A surface that mixes exposed hydrophobic side chains with many arginines poses a double problem: a binder must cover the greasy patches while accommodating the positive charges beside them. Here that surface belongs to an HU family DNA-binding protein from Acidithiobacillus ferriphilus, and its partner is a 63-residue minibinder.

Target sequence: MDILTRTATESQAETRRPPSKRLIRRYAMESGVTHSEAARIIRGVTLAIRSEIQSGQTVRLTGIGTFQIAEIDGAPRIMFWPTRKSGE

Starting binder: MSEMEKALLIELAINLGVELNEELGGTAEEFLSSISRDFLREFFRKFPDIREDMKENYPNFDF

Predicted complex (target, then binder):
């Protein structure tokens, strides 16, 4: 692993990784928690889902949707199937 | 959970799906195009502020 490449990647990833500030603010407002707590909750959920998918597991989120890895032209790709609300 | 809280988590899930697909070598447009158009149309009609957030994140994708 190249230290220079690692440093540049970490800087870019850090800029792209955080959820949008609007998402955090709206979630905090709707849930009645601080912005700091909302960010922590969202980050924790994100890491948990990421861990499950990277281990090759399908992730079912009741009321939200399902993540899975599918193979397209020999390459793994992420699929997301949102939950349809008809006939709940 | 309120409908808005659920909608915000759906936005989170879509953004996360883009990130994960890009880490596998895919594109944001490839991932977003795979989501049901009927779902996205209905979802953004109900939550236009979320639509605007996602347009900022993915300016090259036609929502």
């Amino acid at each position: 692993m190249d230290i220079l490449t690692r440093t540049a990647t970490e800087s870019q990833a850090e800029t792209r990784r955080p959820p949008s500030k609007r998402l955090i603010r709206r979630y905090a407002m709707e849930s009645g928690v601080t912005h700091s707590e909302a960010a922590r909750i969202i980050r924790g959920v994100t890491l948990a889902i990421r861990s499950e998918i990277q281990s090759g597991q399908t992730v079912r989120l009741t009321g939200i949707g399902t993540f899975q890895i599918a193979e397209i032209d020999g390459a793994p790709r992420i699929m997301f199937w949102p939950t349809r609300k008809s006939g709940e | 959970m309120s409908e808005m809280e659920k909608a915000l988590l759906i936005e989170l899930a879509i953004n996360l799906g883009v990130e994960l697909n890009e880490e596998l070598g895919g594109t944001a447009e490839e991932f977003l195009s795979s989501i049901s158009r009927d779902f996205l149309r209905e979802f953004f009609r109900k939550f236009p502020d979320i639509r605007e957030d996602m347009k900022e994140n993915y300016p090259n994708f036609d929502f």

All structures and binding effects described here are computed, and none is measured at the bench. Each variant is made from, and compared with, the working design, meaning the best one so far.

Binder E23, in helix 1, forms a salt bridge with target R50. Does E23I leave binding unchanged? Yes, predicted binding is essentially unchanged, and E23 stays. The isoleucine gives up the bridge and only grazes target E14. The bridge may be dispensable because binder E19 also pairs with target R50.

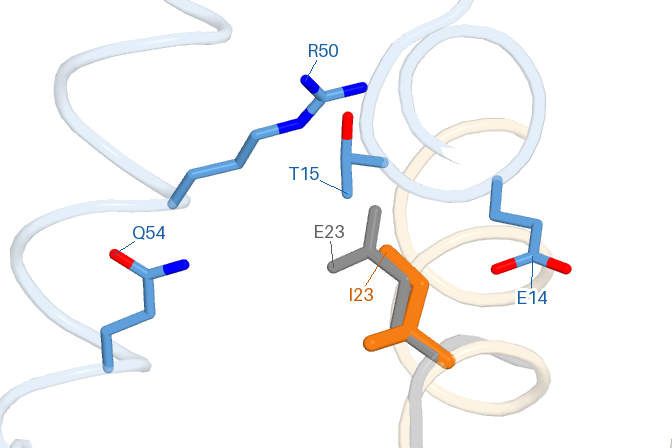
E23I, with the old side chain gray, the new one orange, and target E14, T15, R50 and Q54 blue. Throughout, dashed lines are the polar contacts of just the one model drawn; the text counts only contacts that most of the models share.

Binder S36 sits in a loop and brushes target R84. Does S36Q make the binder stickier? No, it is predicted to be about equally sticky, so serine remains. The longer glutamine makes the same marginal contact, suggesting that extra reach alone offers little here.

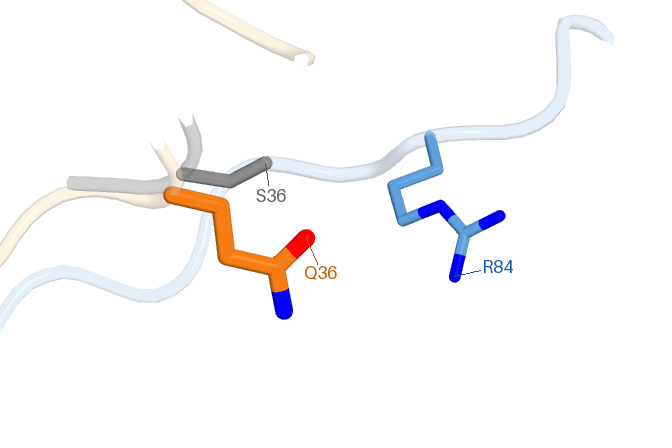
S36Q beside target R84.

Binder F39, in helix 3, rests against target P82. Is binding tighter, looser or the same with F39I? About the same in the model, and F39 is retained. Isoleucine still meets target P82 and also lies against R84, so a branched hydrophobic group can apparently stand in for the ring.

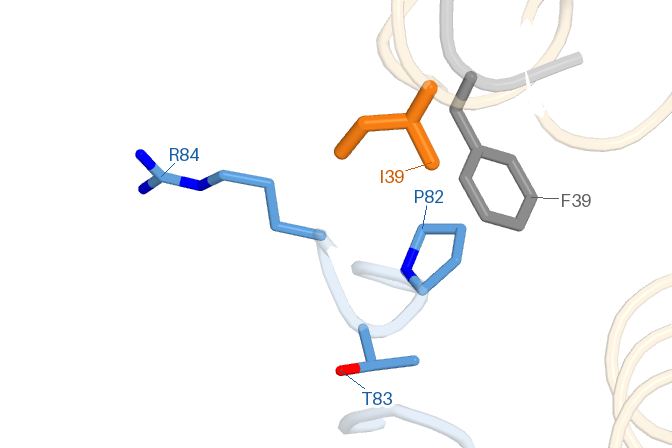
F39I with target P82, T83 and R84.

Binder E22, in helix 1, pairs with the charge of target R16. Does the E22Y variant gain or lose affinity? Neither: computed affinity is conserved, and E22 stays. Tyrosine loses the salt bridge and only skims target A13 and E14. This ion pair may contribute little, as is common when water competes for both charges.

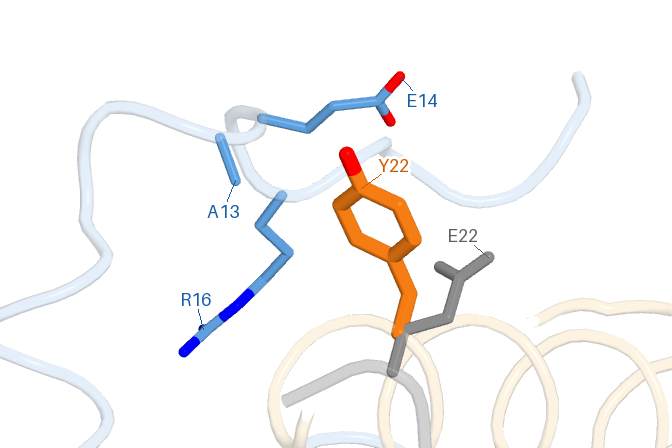
E22Y with target A13, E14 and R16.

Back at binder F39, the ring against target P82, does F39N leave binding unchanged? No, predicted binding goes down, and the substitution is dropped. Asparagine makes only glancing contact with target P82, T83 and R84. Elsewhere, binder S2 gains a hydrogen bond to target E30 and binder E19 settles against target R16, while binder L9 leaves target Y27. Since isoleucine is tolerated, position 39 probably needs nonpolar bulk, which a small amide cannot supply.

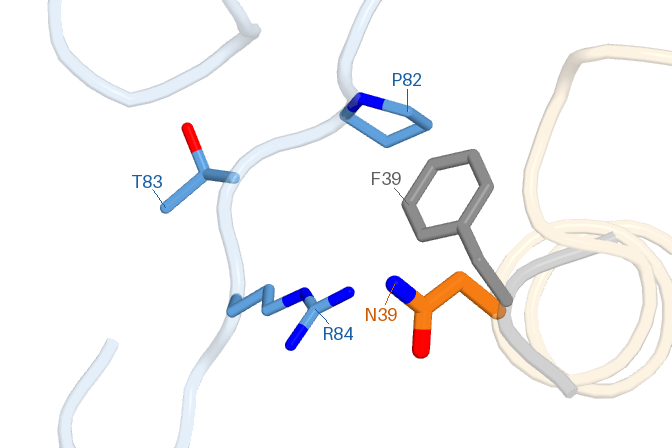
F39N with target P82, T83 and R84.

Binder D53, in helix 4, lies against target R22 and forms a salt bridge with it. Does D53S make the binder stickier? Yes, it is predicted to be stickier, and D53S enters the working design. Serine hardly reaches target R22, which also loses its bridge to binder E56 and pairs with binder E11 instead. Removing an acid from helix 4 may free the arginine for a better placed partner on helix 1.

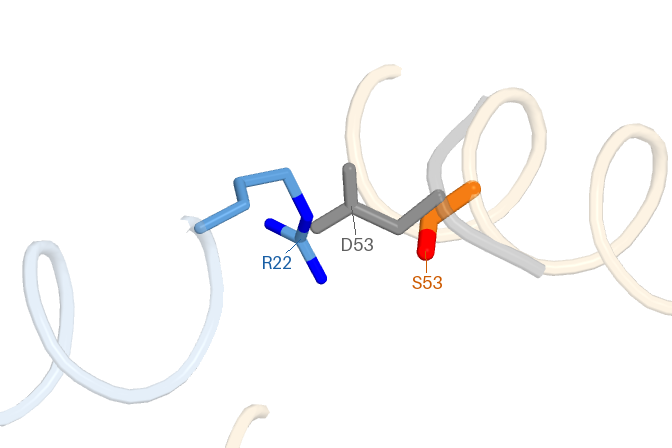
D53S beside target R22.

Binder L16, in helix 1, nestles against target T46, I49 and R50. What is the verdict on L16Q: tighter, looser or the same? Looser, by prediction, so leucine stays. Glutamine keeps contact with target T46 and R50 and even hydrogen-bonds to R50, but loses I49. The new bond probably fails to repay the cost of drawing an amide out of water into a site suited to leucine.

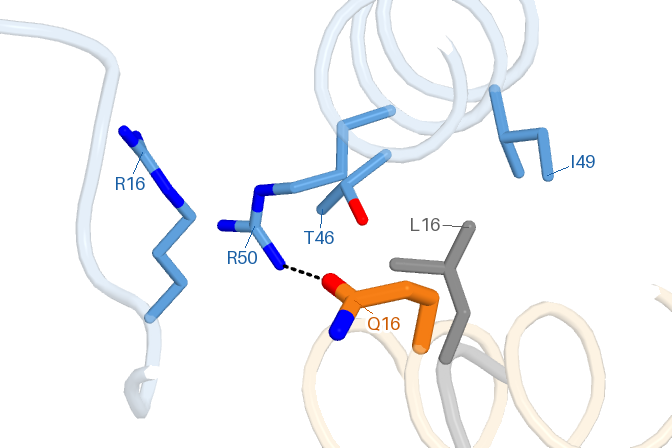
L16Q among target R16, T46, I49 and R50.

Binder A7, in helix 1, has no lasting contact with the target. Does A7N gain or lose affinity? It loses predicted affinity and is set aside. Asparagine finds no steady partner either, and binder K6 gains contact with target G63, so the contacts do not explain the loss. One possibility is that asparagine supports the helix less well than alanine.

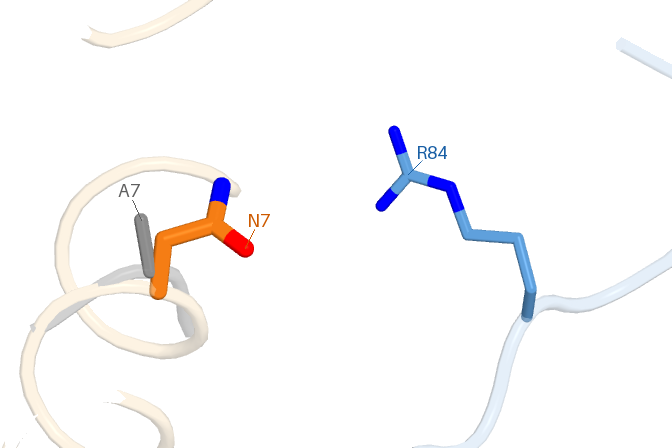
A7N, shown with target R84.

Binder Y58, in a loop, lightly touches target R17. Does Y58F leave binding unchanged? Yes, modelled binding is about the same, and tyrosine remains. Phenylalanine has no persistent target contact, while binder S53 comes to rest against target R22. The tyrosine hydroxyl appears to add little.

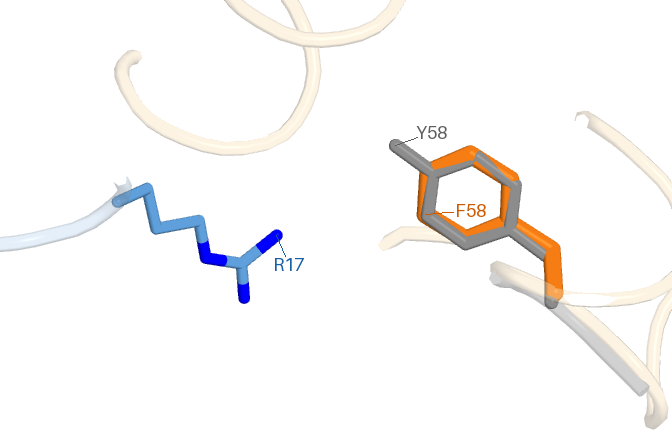
Y58F, shown with target R17.

Binder K6, in helix 1, just reaches target G63 and I64. Does K6R make the binder stickier? Yes, stickier in the prediction, and K6R joins D53S in the working design. Arginine hydrogen-bonds to the backbone of target G63 and T83 and lies against G63 and S86. The charge is unchanged, so the likely advantage is the broad guanidinium group, which can donate hydrogen bonds in several directions and span two target loop segments.

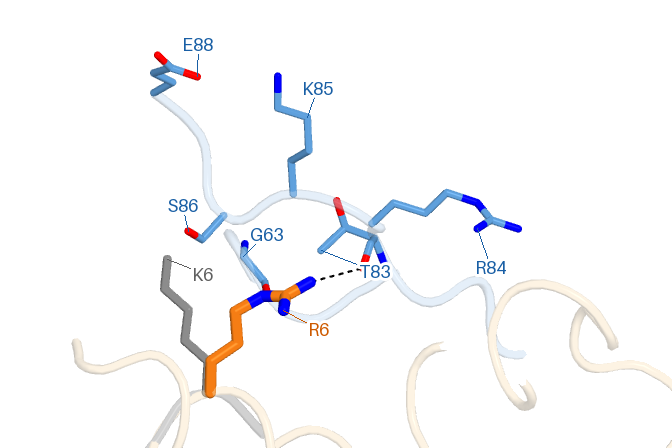
K6R with target G63, T83, R84, K85, S86 and E88.

Binder R6 now bonds to the backbone of target G63 and T83. Is binding tighter, looser or the same with R6A? The computed result is looser, so arginine is kept. Alanine loses those hydrogen bonds and merely brushes target G63 and I64. This supports the inference that the position benefits from both reach and well arranged donors.

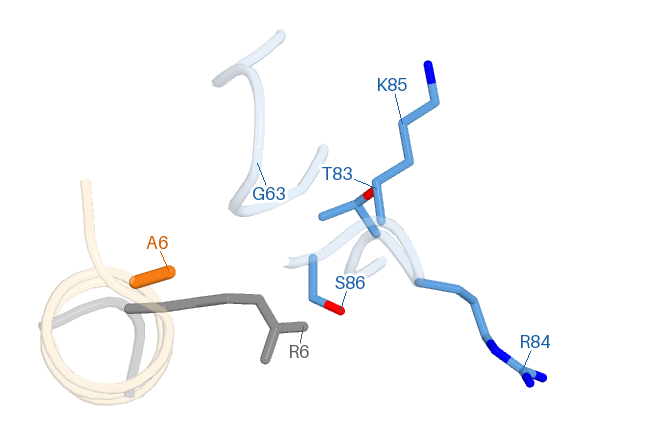
R6A with target G63 and T83 through S86.

Binder L9, in helix 1, contacts target Y27 and I64. Does L9Y gain or lose affinity? It gains predicted affinity and is carried forward with D53S and K6R. Tyrosine keeps target I64 and exchanges Y27 for L23.

Other contacts along the helix shift too. Binder L8 leaves target Y27 and gains R22, binder N15 meets target R17, and binder M4 parts from target E30. Binder E5 loses its hydrogen bond to target S31 and sits near the like charge of target E30. The larger ring may seat the helix better overall, although these linked changes cannot be weighed separately.

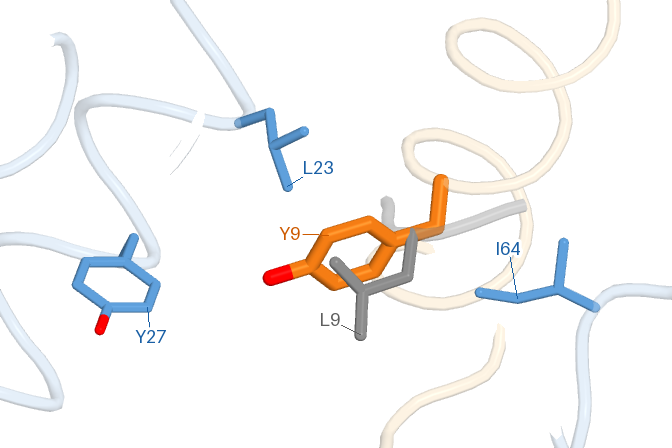
L9Y among target L23, Y27 and I64.

Binder Y58 still only grazes target R17. Does Y58I leave binding unchanged? Yes, the prediction is about level, and Y58 stays. Isoleucine touches that arginine just as lightly. Binder L16 regains target I49, while binder R6 loses its packing on target G63, and binder E19 loses contact with target T15 and a hydrogen bond to the R16 backbone. With phenylalanine also tolerated, position 58 seems peripheral.

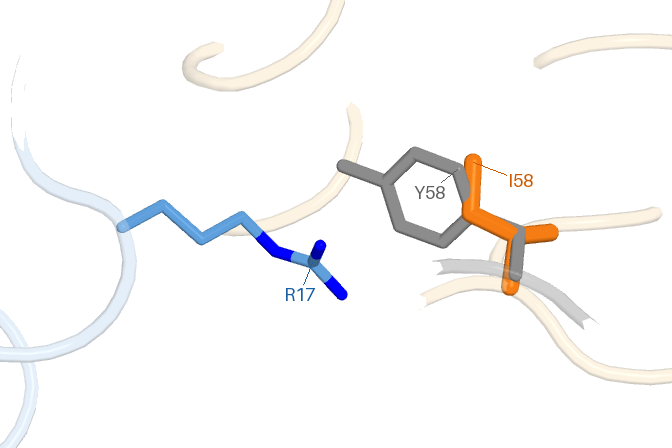
Y58I beside target R17.

Binder E5, in helix 1, lies close to another acid, target E30. Does E5Q make the binder stickier? No, it is expected to be about equally sticky, and E5 remains. Glutamine removes the like-charge pairing but only skims target L23, R26, Y27 and E30. The repulsion may be weak to begin with, perhaps softened by water and nearby arginines.

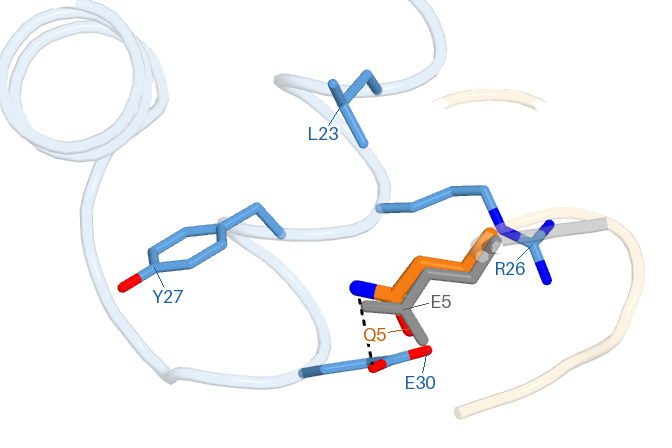
E5Q with target L23, R26, Y27 and E30.

Binder S2, in the loop before helix 1, makes faint contact with target R26. What is the verdict on S2Q: tighter, looser or the same? Much the same, as computed, so serine stays. Glutamine holds no steady target contact, plausibly because this end of the chain is mobile.

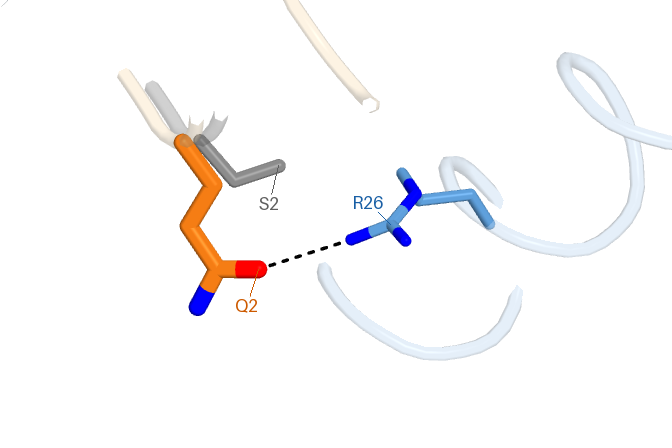
S2Q, shown with target R26.

Binder E30, in helix 2, lies along target R77 and forms a salt bridge with it. Does E30Y gain or lose affinity? It loses affinity in the model, and glutamate is retained. Tyrosine still rests on target R77 but offers no negative charge, while binder Y58 gains packing and a hydrogen bond with target R17. The lost ion pair is the likely cause, even though the bridges from binder E22 and E23 can each be spared.

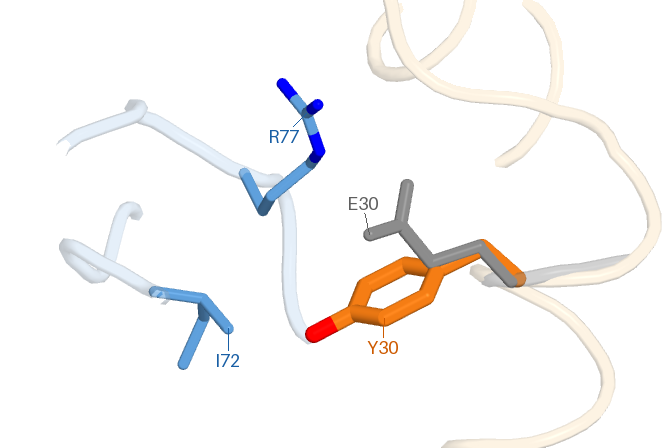
E30Y with target I72 and R77.

The best design overall carries K6R, L9Y and D53S. It is predicted to bind far better than the starting design, and its interface is modelled with confidence.

Final binder: MSEMERALYIELAINLGVELNEELGGTAEEFLSSISRDFLREFFRKFPDIRESMKENYPNFDF

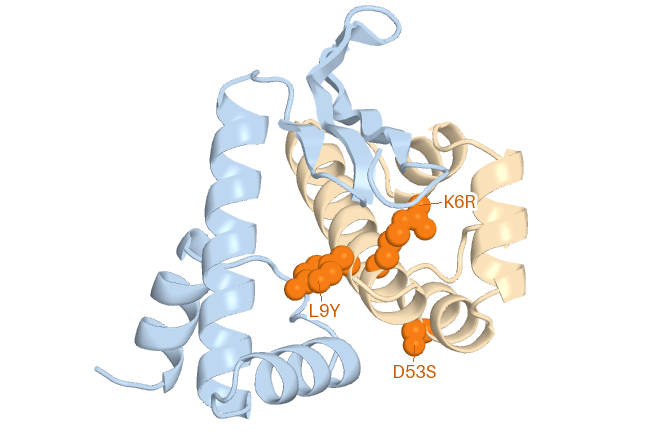
The final complex, with the target pale blue, the binder pale orange, and the side chains changed by K6R, L9Y and D53S as orange spheres.

The predictions favor a binder whose first helix carries most of the interface on a hydrophobic face. Binder L8, Y9 and L12 cover target L23, binder Y9 and I10 meet target I64, and binder A13 and I14 meet target F80. Further along, binder L16 lies on target T46 and R50, while binder L20 and L24, joined by F31 from helix 2, surround target I78. Of these positions, only 9 and 16 are probed by substitution: tyrosine is preferred to leucine at 9, and leucine to glutamine at 16.

Around that face, the predictions favor arginine at binder position 6 to reach the target backbone, glutamate at 30 to pair with target R77, phenylalanine or isoleucine at 39 to cover target P82, and serine over aspartate at 53. Binder positions 2, 5, 22, 23, 36 and 58 tolerate the substitutions tried without improving. The changes to avoid, by prediction, are polar amides at the hydrophobic contacts 16 and 39, asparagine in place of helical A7, trimming R6 to alanine, and trading the charge at binder position 30 for a tyrosine ring.